The target is Transcription factor bHLH30-like, from Chenopodioideae.

Target sequence: MPKNMELCWKSLGQVRESPISESKKGEIIKTPERFGKKDSSERKNSAALRNHCEAERRRRERINGHFSTLRDFLPCTDKMDKATLLAKVITQVRVLKKQAIEASKGLLVPTDADEVTVEPYNDDDIADDSLAFRVSICCHYRPEVIPDIRQTINDLKLNINKADISTLEGRVKNVLIVTGYKEDIGGDDKIERFSKCIHGALCSVLDKISASEESLATTMFPNKRRKVSCFESSTSTPSL

Starting nanobody, numbered sequentially along the chain: EVQLVESGGGLVQAGGSLRLSCVASGIDVLDSVLAWYRQPPGNERDWVATIVRSTINPADSVKGRFTVSRDNAKNTLYLQMNSLEPEDTATYYCWDVHGDIWGQGTLVTVSS

Modelled complex:
Amino acid sequence: MPKNMELCWKSLGQVRESPISESKKGEIIKTPERFGKKDSSERKNSAALRNHCEAERRRRERINGHFSTLRDFLPCTDKMDKATLLAKVITQVRVLKKQAIEASKGLLVPTDADEVTVEPYNDDDIADDSLAFRVSICCHYRPEVIPDIRQTINDLKLNINKADISTLEGRVKNVLIVTGYKEDIGGDDKIERFSKCIHGALCSVLDKISASEESLATTMFPNKRRKVSCFESSTSTPSL
Amino acid sequence: EVQLVESGGGLVQAGGSLRLSCVASGIDVLDSVLAWYRQPPGNERDWVATIVRSTINPADSVKGRFTVSRDNAKNTLYLQMNSLEPEDTATYYCWDVHGDIWGQGTLVTVSS
């Protein structure tokens, strides 16, 4: 319990005029003169105590509101004390994490790290006269992400042959097979150089999205901007 | 027949600026995927920037210092290089990506 909470409670219980508001309960007994008879020092002390008690009451109401929300998520918990409720919430979170891992097997799952990879793609289903690349892009989701990626691929004169797109918790991962026409078979050097051009163009898309994400993170989650600092570089696992 | 001709290279002191030109014939610079590459002495060619329509995608090592522009009437691509560092010393090439055509290159030397 915060010290302010304890102070407020003790002051209320120890007010010799505890039924101060004898007057409240007794709205029936309205004696205006008694209302104004406290001397100046006692009125100041009483006002300060009321302010502390009111602040602690609002704080408790917020906390109890959070517990009420948790009870709504977990039916049949309306009679649980707070400690038991929290233990049950923790258990449910562990179960859900395990279920999410099992459901994610064999799926393309976005990570918290922004990335762009481009590698040559060689498979039997690619025509001999085609250049093919496997492109992987993971970033924060914005409505313009997929259109911007498509426009970038089109501007590079490449076609999207296959696309696997997944989202999770505000992140998006795109894995694309893109193809282009092979006019001159210049060997592996051309493929590597073209890969760098593709990679650079897609990194520009990520730069645009990261600028928007930082703006949103600053307004909605101020501590997330601090999290980008070197604070988590010690020995801790980097987490977003 | 596609040809690319680079010019504008030379010797410049660190912190200085140069503007390179790449004159194209046989293709339209507005409608082509073009790139600037550079080859430092004794090293492989390294990507500098890709130009597609009005979008310029510079490499991280030159972002903010190099810019690309074009003059459609002259069918010419430009590379404006500012805040040059000795590490920018290289032969600079423009490359038609899909046609796999290179210019002859223009040498840029940045002295300390």

All structures and changes in binding described here were predicted by computation, and none was confirmed by measurement.

## Mutant 1: V33L/R53V/H98I

With V33L/R53V/H98I installed, the nanobody was predicted to be a far poorer binder than the starting design. It had no reliable pose. Originally, V33 in CDR1 lay against target L156 and K157, while R53 in CDR2 only grazed target D155. H98 in CDR3 hydrogen-bonded to the backbone of target L156 and rested against target K157 and F194. Isoleucine cannot make that side-chain bond, which may have mattered, but the three changes were not separated.

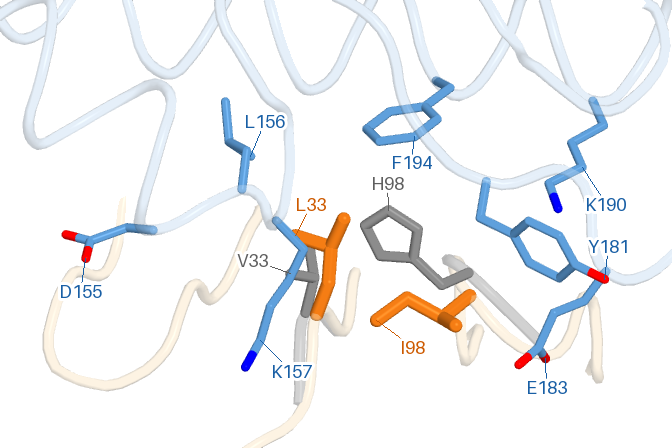
H98I and V33L overlaid on the earlier pose near target L156, K157 and F194, with old side chains gray, new ones orange and target residues blue. In every panel, a dashed line is a polar contact in that particular model; some don't hold up in repeat predictions, and the text doesn't count them.

## Mutant 2: D31E/H98S/D100T

For D31E/H98S/D100T, computed binding was much weaker than that of the starting design, with no dependable pose. D31 in CDR1 had bonded to target K157 through its backbone, something glutamate could also do. Serine, however, removed the ring at 98, and threonine removed the salt bridge from CDR3 D100 to target R193. Either loss could have contributed.

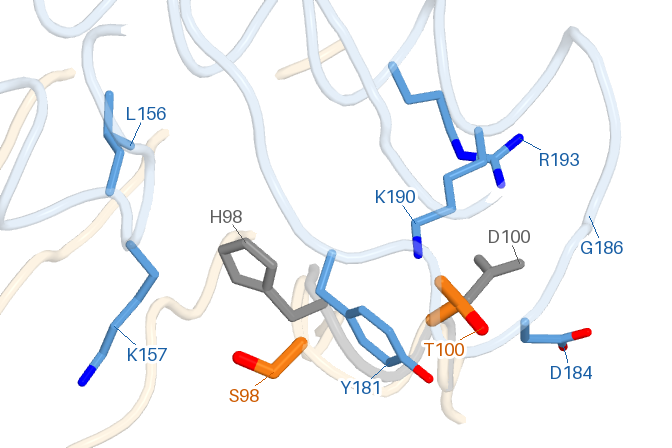
H98S and D100T overlaid on the earlier pose, with target L156, K157, D184, K190 and R193.

## Mutant 3: V33F/N57Y/D100G

The V33F/N57Y/D100G mutant showed sharply reduced binding in the prediction. No convincing complex emerged. N57 in CDR2 had touched target A201 and hydrogen-bonded to target S204, on a helix face whose small residues may leave little room for tyrosine. Phenylalanine also added bulk at 33, and glycine removed the side chain at 100, so the cause remained open.

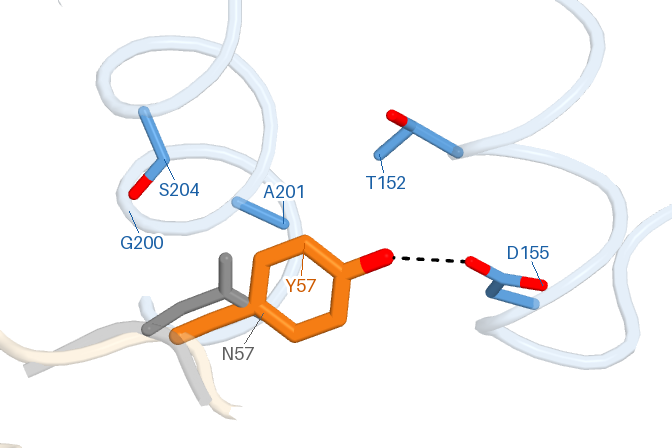
N57Y beside target G200, A201 and S204.

## Mutant 4: N57S

With N57S in place, the nanobody was predicted to outperform the starting design. Serine kept the hydrogen bond to target S204, traded contact with target A201 for G200, and added a bond to the G200 backbone. The shorter side chain probably fitted more closely where glycine leaves the target helix exposed. This mutant became the current lead.

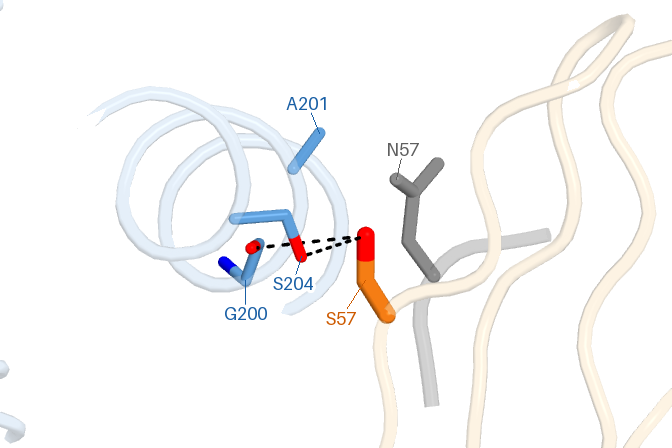
N57S with target G200, A201 and S204.

## Mutant 5: V52T/S54E/S57A

V52T/S54E/S57A behaved in the model as an improved binder. All three changes lay in CDR2. T52 sat against target D155 and L156, as the similarly shaped valine had, and E54 reached target D155, where serine had made no consistent contact. A57 stayed against target G200 but gave up both serine hydrogen bonds, suggesting that small size mattered more there than the hydroxyl.

Elsewhere, binder T50 gained a bond to the backbone of target C197, binder T55 met target A201, and binder V33 met target K157, while binder R53 left target D155. No single change could take the credit, and all three were carried forward.

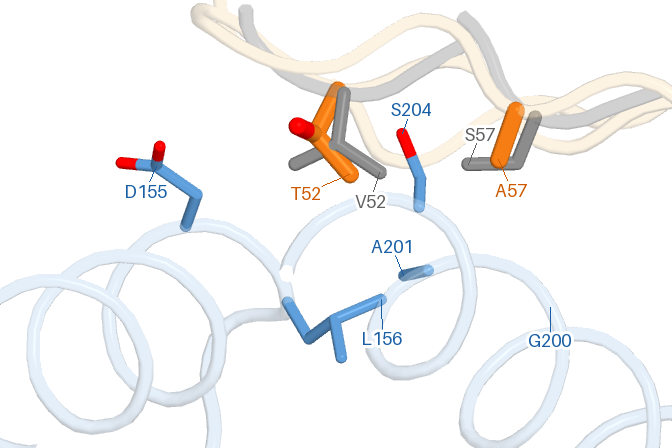
S57A and V52T with target D155, L156, G200, A201 and S204.

## Mutant 6: A35S/V97E

With A35S/V97E installed, the nanobody was expected to be far inferior to the current lead. Its pose was unresolved. A35 in CDR1 had only brushed target C197, whereas V97 in CDR3 had rested on target F194. Placing a carboxylate against that hydrophobic ring seemed the likelier problem, though neither change was tried alone.

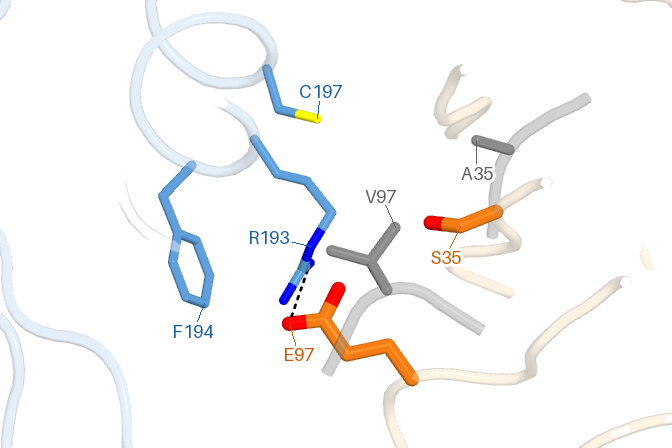
V97E and A35S near target R193, F194 and C197.

## Mutant 7: T52N/V97W/H98D

For T52N/V97W/H98D, predicted binding fell far below that of the current lead. The nanobody docked differently. W97 left target F194 for a patch including target I146, I149, I160 and L176, and hydrogen-bonded to target N174. D98 formed a salt bridge with target R150, while N52 merely skimmed target I160. These plausible contacts evidently did not make up for leaving the original site.

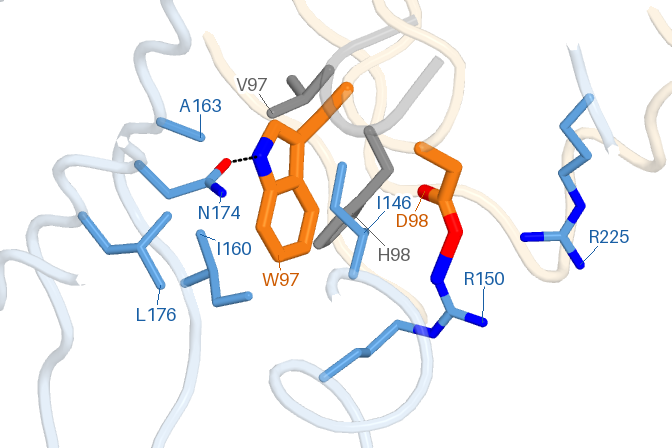
V97W and H98D with target I146, R150, I160, N174 and L176, the old binder overlaid on the mutant's pose.

## Mutant 8: E54R/V97L

The E54R/V97L mutant showed essentially unchanged binding in the calculation. R54 formed a salt bridge with target D155 and touched target Q151, while L97 kept target F194 and reached target C197. Leucine preserved the hydrophobic character at 97, and the new ion pair may have been too exposed to add much. Neither change was kept.

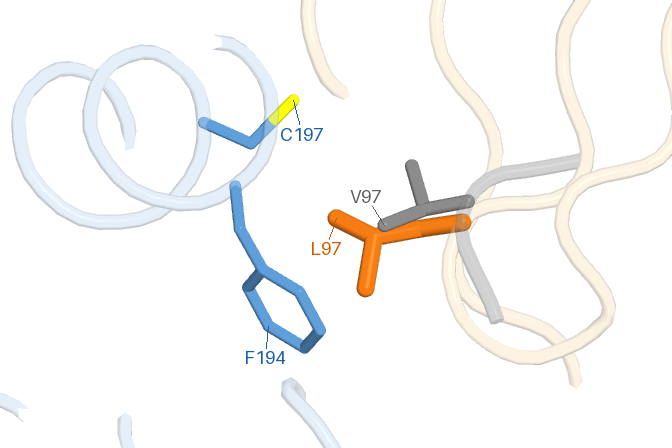
V97L with target F194 and C197.

## Mutant 9: T55Y/D100N

With T55Y/D100N in place, the nanobody was predicted to underperform the current lead. T55 in CDR2 had fitted against target A201, but tyrosine made only glancing contacts with target T152, D155 and K208. N100 still lay against target K190, though without aspartate's complementary charge. Framework D60 also came near the like-charged target D207. Any of these could have contributed.

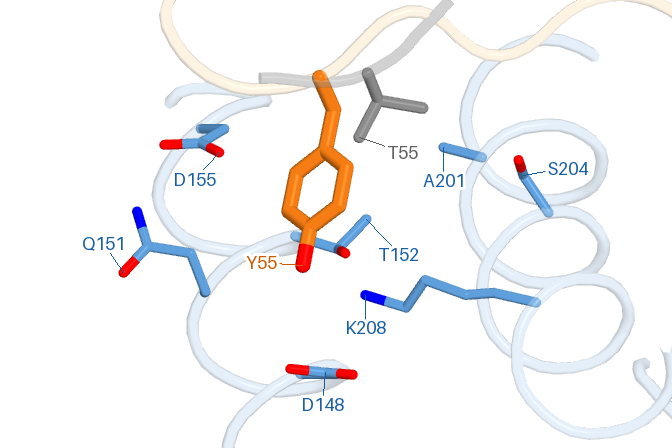
T55Y among target T152, D155, A201 and K208.

## Mutant 10: T52D

T52D behaved computationally as a severely compromised binder. The complex could not be placed with confidence. Valine and threonine had both fitted against target D155 and L156. Aspartate would put a negative charge beside the first and offer little hydrophobic surface to the second, a likely explanation for this single change.

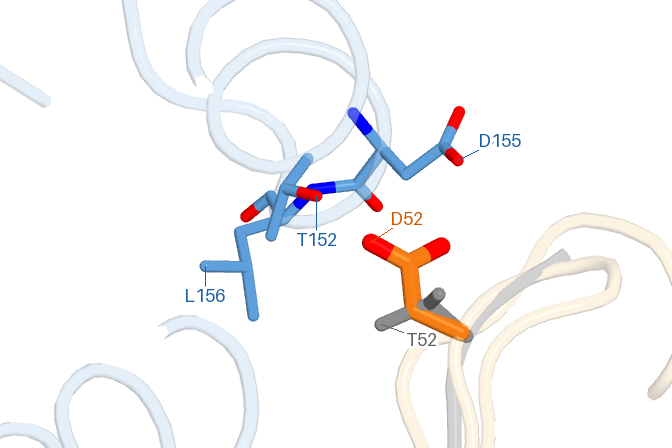
T52D overlaid on the earlier pose, with target T152, D155 and L156.

## Mutant 11: T50P/E54G

With T50P/E54G installed, the nanobody was modelled as a much poorer binder. T50 in CDR2 had nestled against target C197 and bonded to its backbone. Proline lost the bond and most of the contact, and CDR3 W95 also lost C197. G54 scarcely reached target D155. Proline may have distorted the strand leading into CDR2, although glycine could also have loosened the loop.

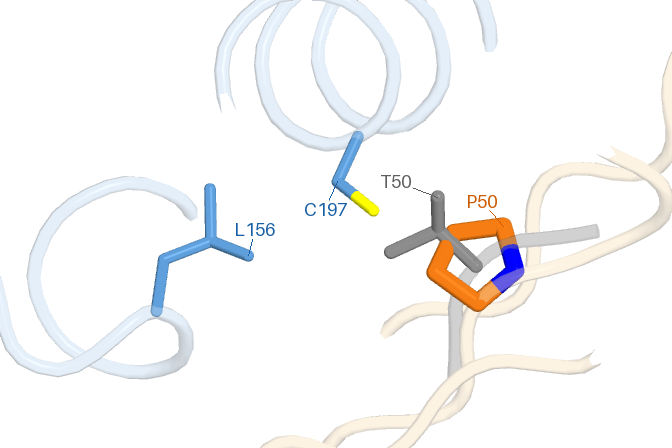
T50P with target L156 and C197.

## Mutant 12: I56L/H98Y

For I56L/H98Y, predicted binding was stronger than that of the current lead. Y98 hydrogen-bonded to the backbone of both target L156 and K157, where histidine had bonded only to L156. It kept target K157 and F194 and also lay against target L156, D184 and I185.

In CDR2, I56 had hardly touched target S204, and leucine made no lasting contact. Binder E54 exchanged its packing on target D155 for a backbone hydrogen bond, and binder W95 lost target C197. The larger ring and hydroxyl of tyrosine probably explained the gain, though it was not isolated. Both changes were kept.

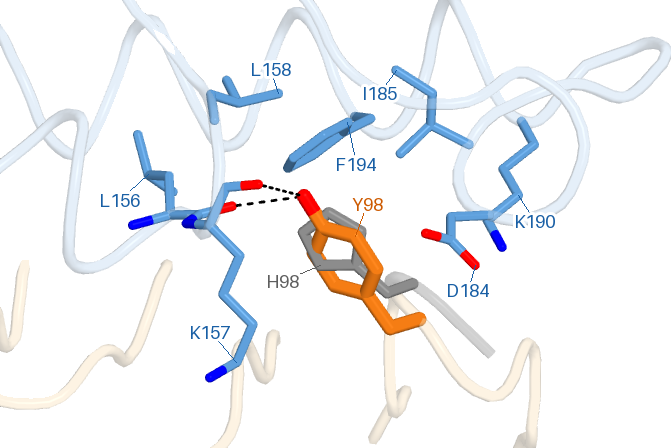
H98Y with target L156, K157, D184, I185 and F194.

## Mutant 13: E54S

The E54S mutant showed about the same computed binding as the current lead. Serine retained the backbone bond to target D155 and added another hydrogen bond to it. Together with the earlier arginine, this suggested that side-chain charge at 54 mattered little. E54 stayed.

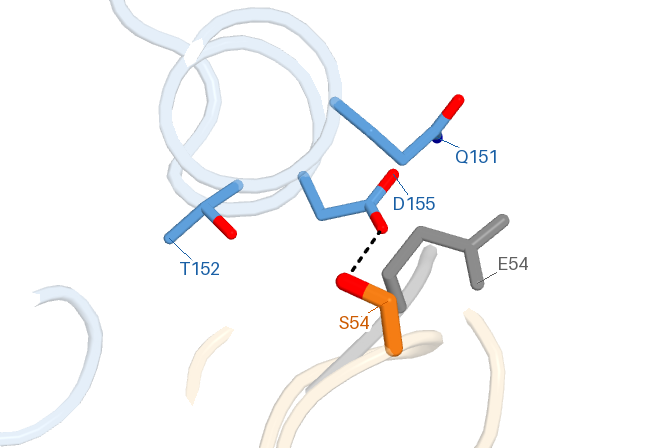
E54S with target Q151, T152 and D155.

## Mutant 14: T50W

With T50W in place, the nanobody was predicted to fall far short of the current lead. Tryptophan reached target L156 but lost threonine's packing and hydrogen bond at target C197, and framework W47 lost target K196. As with proline, a snug polar contact disappeared, and here the bulk probably disturbed its neighbor too.

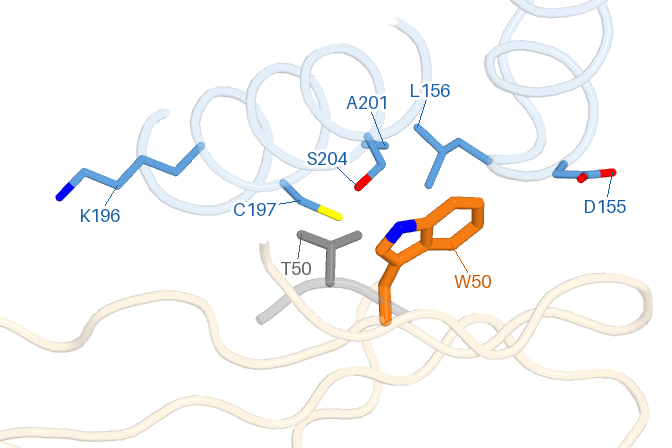
T50W with target L156, K196 and C197.

## What the predictions favor

The best design was mutant 12, carrying V52T/S54E/I56L/N57A/H98Y. It had a confidently modelled interface and was predicted to bind far better than the start.

Final sequence: EVQLVESGGGLVQAGGSLRLSCVASGIDVLDSVLAWYRQPPGNERDWVATITRETLAPADSVKGRFTVSRDNAKNTLYLQMNSLEPEDTATYYCWDVYGDIWGQGTLVTVSS

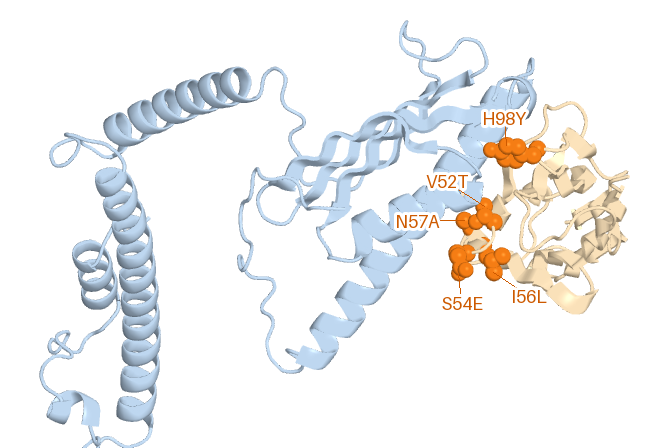
The whole final complex, with the target pale blue, the binder pale orange and side chains differing from the start as orange spheres.

The predictions favor a nanobody that grips both the target's D155–K157 stretch and its K190–D207 helix. In CDR3, that means an aromatic hydrogen-bonding side chain at 98, preferably tyrosine, against target L156, K157 and F194, and valine or leucine at 97 on F194. In CDR2, it means threonine at 50 for target C197, valine or threonine at 52, a compact residue at 55, and serine or alanine at 57. Position 54 accepts varied polar residues.

Binder D31 and V33 support the contact with target K157, while binder Y37, W95 and W102 gather around target R193. Binder D100 meets target K190, W47 covers target K196 and G200, and K63 pairs with target D207.

The clearest changes to avoid are aspartate at 52 and tryptophan at 50. On evidence from combined changes only, the predictions also discourage proline at 50, large rings at 33, 55, 57 or 97, an acid at 97, and losing the ring at 98.